Interviewer: The target is a metal-binding protein from Alphaproteobacteria, with this sequence: MMSKRTTFLAGALALLSTTAMAAETVEMFSTSGCGCCIGWMKHLEEAGFEVSNENLAMADLYAKKTGAGLKPGQTSCHTGFVGGYVVEGHVPAAEVKRLLTEKPNAIGLAVPDMPAGSPGMGTSDEPYEVLLVARDGTSTVFARYPK

The starting minibinder is: GKKKKEKELAEKIVQEAVKQLRRAKNPAEAKKVQKKFVKIFKKYKKNKADAIFVEMKKQLEKEAKKIKGEDPFVAFQLEQLFFLLEEQKKEAAQ

Designer: All structures and binding outcomes here are predictions, and none has been measured.

Interviewer: The first round is E61Q+P72A+F73I. What happens?

Designer: It is predicted to bind worse, so we keep the starting design. Binder Glu61, in helix 3, lies against target Met58, while binder Pro72 and Phe73, in helix 4, graze target Met114. The variant has no reliable pose, and no single mutation can be blamed.

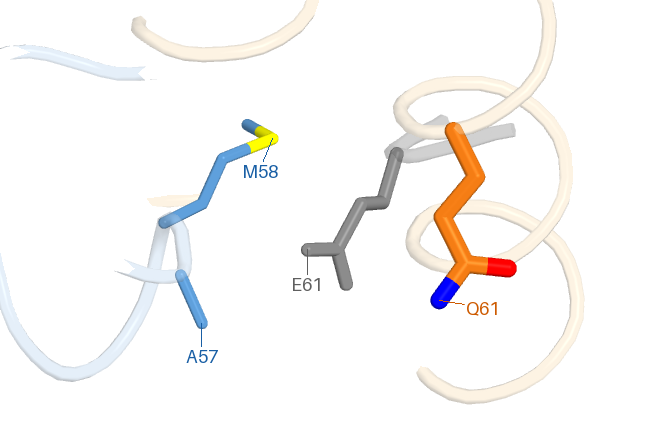
E61Q overlaid on the earlier pose near target Ala57 and Met58, with the old side chain gray, the new one orange and target residues blue. These views use one predicted model apiece and draw its polar contacts as dashes; the discussion ignores those that don't recur across predictions.

Interviewer: What about E61R alone?

Designer: It scores below the working design. Arginine puts a longer, positive side chain beside target Met58. Either size or charge could matter, but its placement is too uncertain to tell.

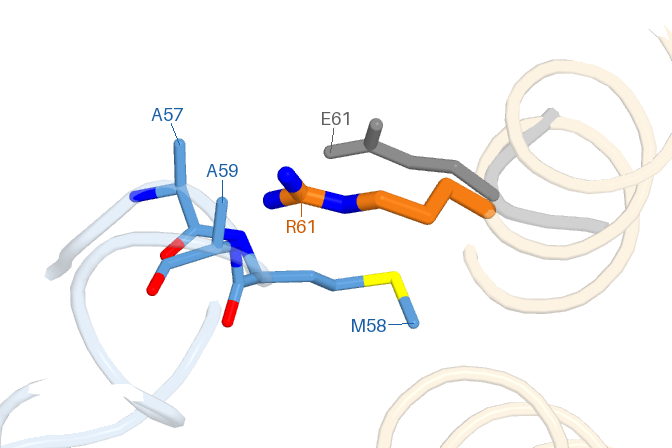
E61R overlaid on the earlier pose near target Ala57, Met58 and Ala59.

Interviewer: How does K68H fare?

Designer: Predicted binding is about the same, so lysine stays. From helix 3, it hydrogen-bonds to target Thr31 and the Ser32 backbone. Histidine keeps the Thr31 bond and rests against the loop from Ser32 to Cys34, perhaps making up for the lost backbone bond through packing.

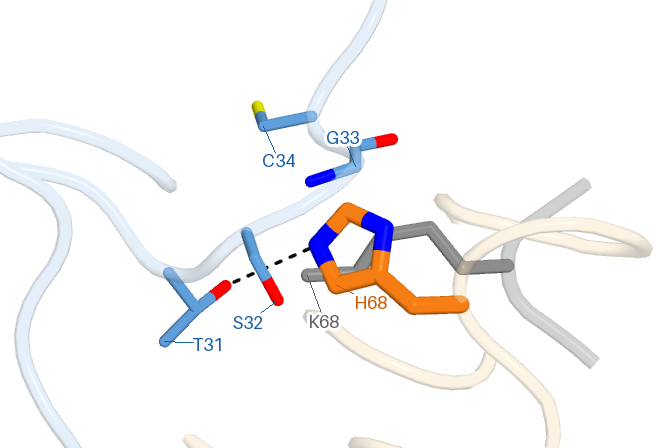
K68H with target Thr31, Ser32, Gly33 and Cys34.

Interviewer: And E79R+F83I?

Designer: The modelled interaction gets weaker. In helix 4, binder Glu79 bonds to target Thr31 and touches Met58, while binder Phe83 leans on target Tyr62 and Lys65. Reversing the charge or removing the ring could be responsible, but no dependable pose emerges.

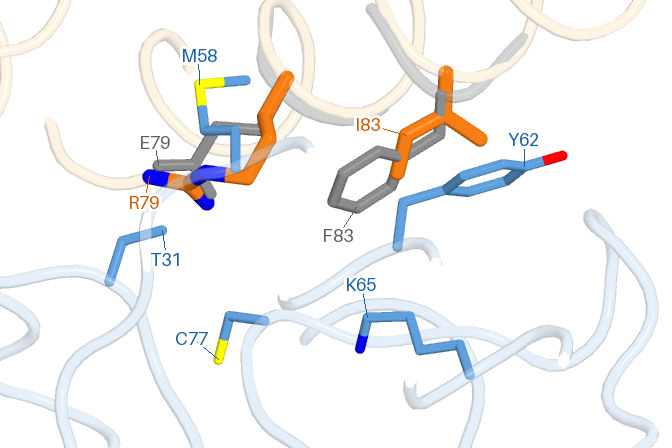
E79R+F83I overlaid on the earlier pose near target Thr31, Met58, Tyr62, Lys65 and Cys77.

Interviewer: What does E61I do?

Designer: It is computed to be unfavorable, with no convincing pose. A hydrophobic residue might seem suited to target Met58, but isoleucine branches near the backbone and lacks a polar tip. Glutamate's combination of reach and polarity may be what matters.

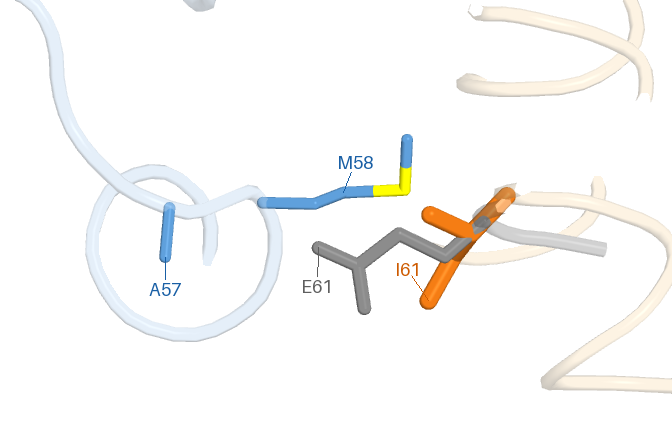
E61I with target Ala57 and Met58.

Interviewer: Next is Q80A.

Designer: That variant is predicted to bind worse. Binder Gln80, in helix 4, hydrogen-bonds to target Thr75, which alanine's methyl group cannot do. The pose becomes uncertain, suggesting that this bond helps position the helix.

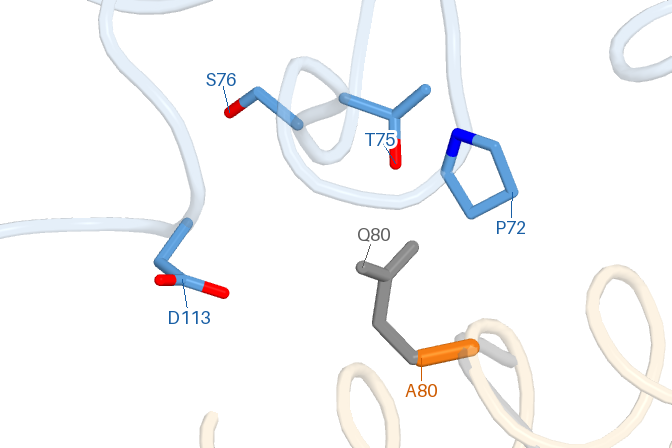
Q80A overlaid on the earlier pose near target Pro72, Thr75, Ser76 and Asp113.

Interviewer: How about F76H?

Designer: It scores above the working design and replaces it. Binder Phe76, in helix 4, sits against target Ser76, Cys77, Asp113 and Met114. Histidine gives up Cys77, keeps the others and adds a hydrogen bond to Asp113. A ring with polar nitrogens probably suits that acidic neighbor better.

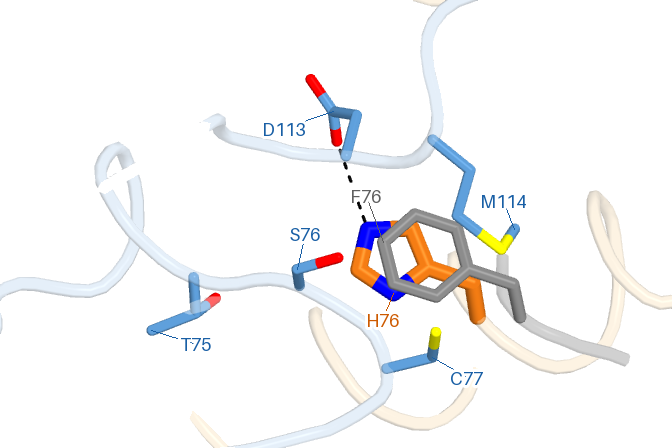
F76H with target Thr75, Ser76, Cys77, Asp113 and Met114.

Interviewer: What comes of E86M?

Designer: The modelled interaction gets stronger, and the mutation is kept. Both side chains reach from helix 4 to target Tyr62, so the contacts alone don't explain the gain. Plausibly, methionine's flexible, uncharged chain is a better partner for an aromatic ring than a carboxylate is.

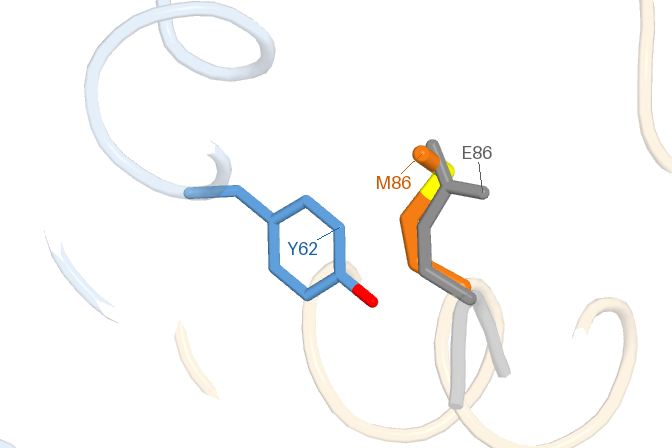
E86M with target Tyr62.

Interviewer: Now K68L+F82R+F83Y.

Designer: Together they score far below the working design, and no pose can be trusted. Leucine cannot make binder Lys68's bonds to target Thr31 and Ser32. Arginine brings charge to where binder Phe82 covers target Met58 and Ala59, and tyrosine adds a hydroxyl to the ring beside target Tyr62. Their effects cannot be separated.

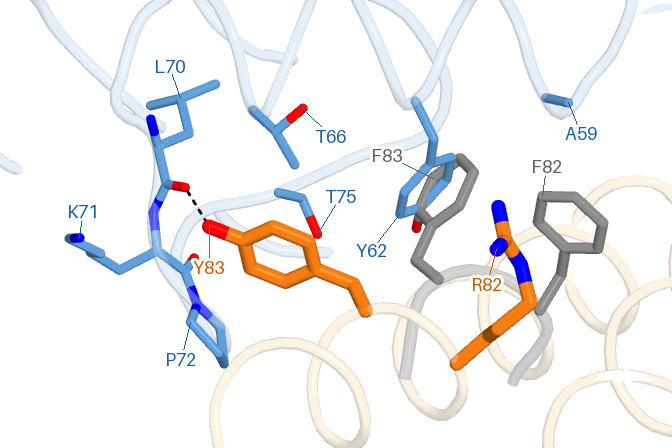
F82R and F83Y with target Ala59, Tyr62, Thr66, Leu70, Lys71, Pro72 and Thr75.

Interviewer: What happens with Q80M?

Designer: It is predicted to bind much worse. Binder Gln80 by now bonds to the target's Thr75 backbone and Asp113. Methionine only brushes the nearby loops, and binder His76 loses its own hold on Asp113. Together with the alanine result, this suggests that the polar amide matters and length alone is insufficient.

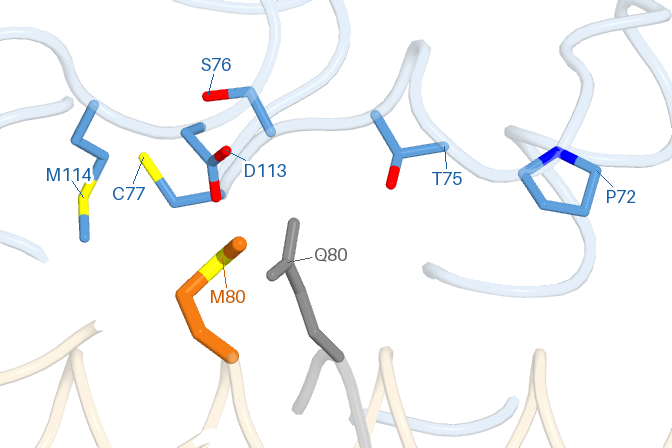
Q80M with target Pro72, Thr75, Ser76, Cys77, Asp113 and Met114.

Interviewer: And K31Q+P72M+F82L?

Designer: The combination is computed to be strongly unfavorable. Binder Lys31, in helix 2, and Pro72 only skim target Asp113 and Met114, respectively. Binder Phe82 packs against target Met58 and Ala59, so losing its ring is a suspect, but the mutations come together and leave no reliable pose.

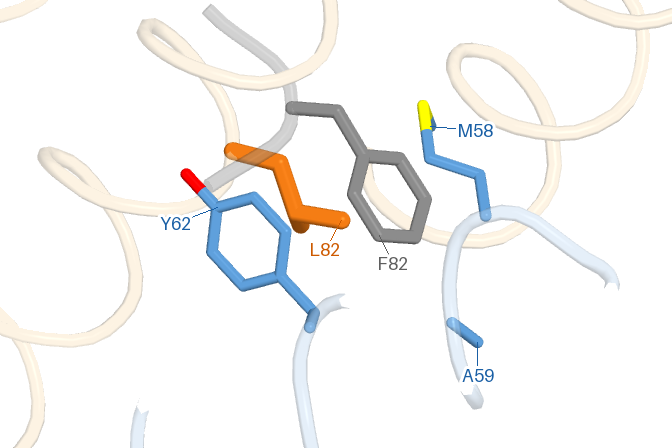
F82L with target Met58, Ala59 and Tyr62.

Interviewer: Where does K65L+E79Q land?

Designer: Above the working design in predicted binding, so both carry forward. Binder position 65, in helix 3, stays marginal near target Ser32. Binder Gln79 still touches target Met58 but trades glutamate's bond to Thr31 for one to the Cys77 backbone. Binder Phe83 also gains target Leu61, while Gln80 loses its bond to the Thr75 backbone. An amide can donate hydrogen bonds as well as accept them, which may help, though neither mutation is tested alone.

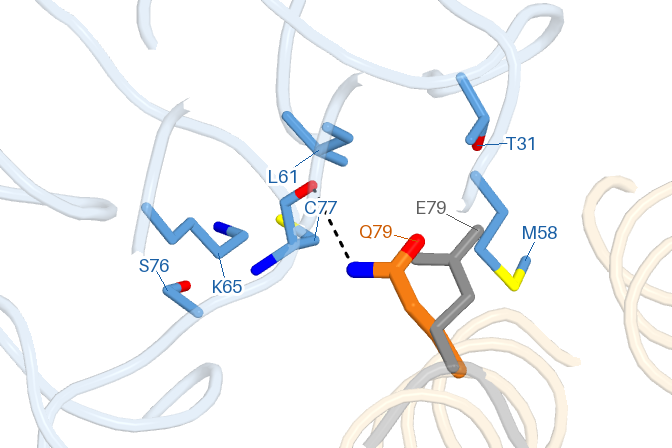
E79Q with target Thr31, Met58, Leu61, Lys65, Ser76 and Cys77.

Interviewer: What about P27K+K45V+K89R?

Designer: This set is predicted to bind better and becomes the working design. The positions lie in the binder's helix 2, a loop and helix 4, and none holds a lasting contact with the target before or after. The contacts offer no explanation, though an effect on the binder's own fold is possible.

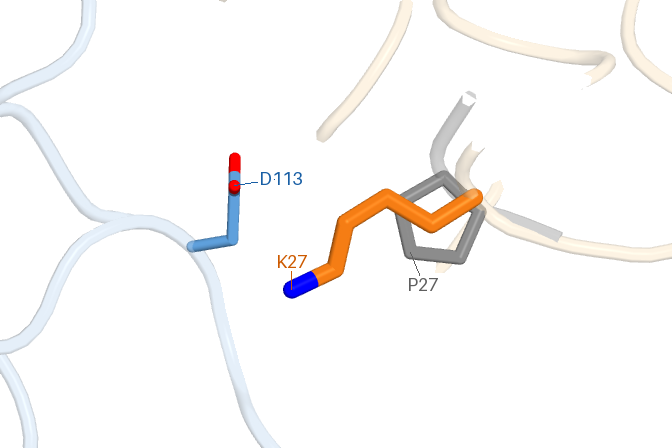
P27K with target Asp113.

Interviewer: How does E61D do?

Designer: The modelled interaction gets much weaker. Binder Glu61 now both packs against target Met58 and bonds to its backbone. Aspartate, one carbon shorter, keeps the bond but loses the packing, and binder Lys68 loses its bonds to target Thr31 and Ser32. The shorter reach may shift helix 3, so charge alone seems insufficient.

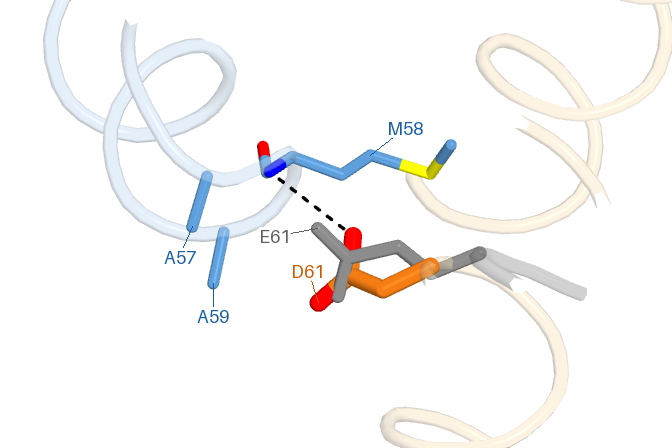
E61D with target Ala57, Met58 and Ala59.

Interviewer: And K68A+H76F+E87A?

Designer: It scores below the working design. Binder Ala68 touches only target Gly33, without lysine's bonds. Binder Phe76 regains target Cys77 but loses the Asp113 bond. In helix 4, binder Glu87 bonds to target Tyr62 and touches Pro72, whereas alanine hardly reaches Tyr62. Each mutation removes hydrogen bonding, though only position 76 has been compared alone.

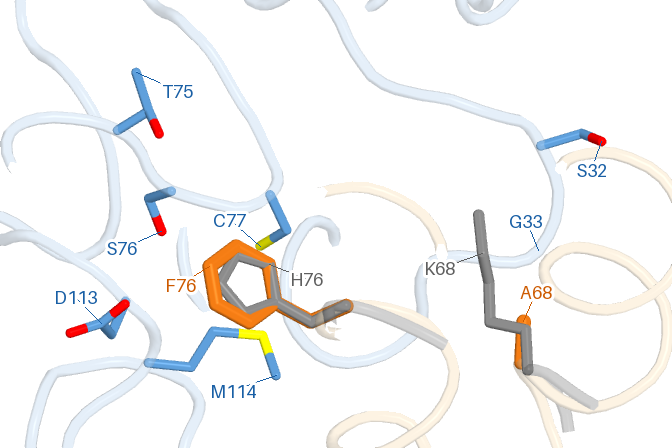
K68A and H76F with target Ser32, Gly33, Thr75, Ser76, Cys77, Asp113 and Met114.

Interviewer: Which design is best overall?

Designer: The one carrying P27K+K45V+K65L+F76H+E79Q+E86M+K89R. It is predicted to bind far better than the start, with a confidently modelled interface.

Its sequence is: GKKKKEKELAEKIVQEAVKQLRRAKNKAEAKKVQKKFVKIFKKYVKNKADAIFVEMKKQLEKEALKIKGEDPFVAHQLQQLFFLLMEQRKEAAQ

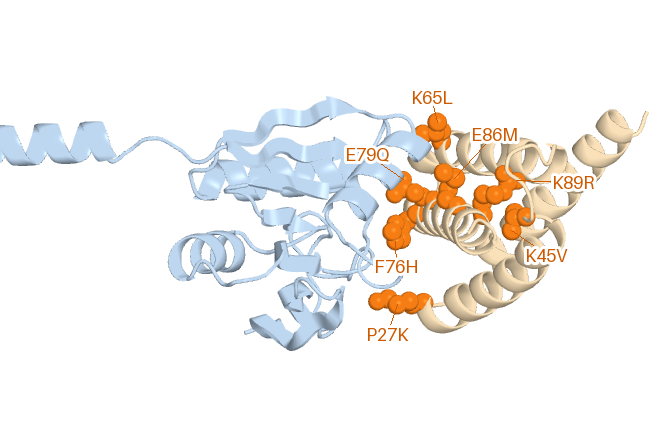
The final complex, with the target pale blue, the binder pale orange and side chains that differ from the start as orange spheres.

Interviewer: What does this target want from a binder?

Designer: The predictions favor hydrophobic cover for the target's helix and hydrogen bonds to its loops. Binder Phe82, Phe83 and Met86 cover the stretch from target Met58 to Lys65, with binder Glu87 bonding to target Tyr62. Binder Phe73 rests on target Met114 and Met121. Of these positions, only 86 is tested alone, and it prefers methionine to glutamate.

At the loops, they favor binder His76 for target Asp113, binder Gln80 for target Thr75, and lysine or histidine at binder position 68 for target Thr31. Binder Gln79 reaches the target's Cys77 backbone, though its benefit is not isolated. Binder position 61 favors glutamate, which can both pack against target Met58 and bond to its backbone.

The predictions argue against aspartate, arginine or isoleucine at 61, alanine or methionine at 80, and stripping the polar groups that bond to the target's loops.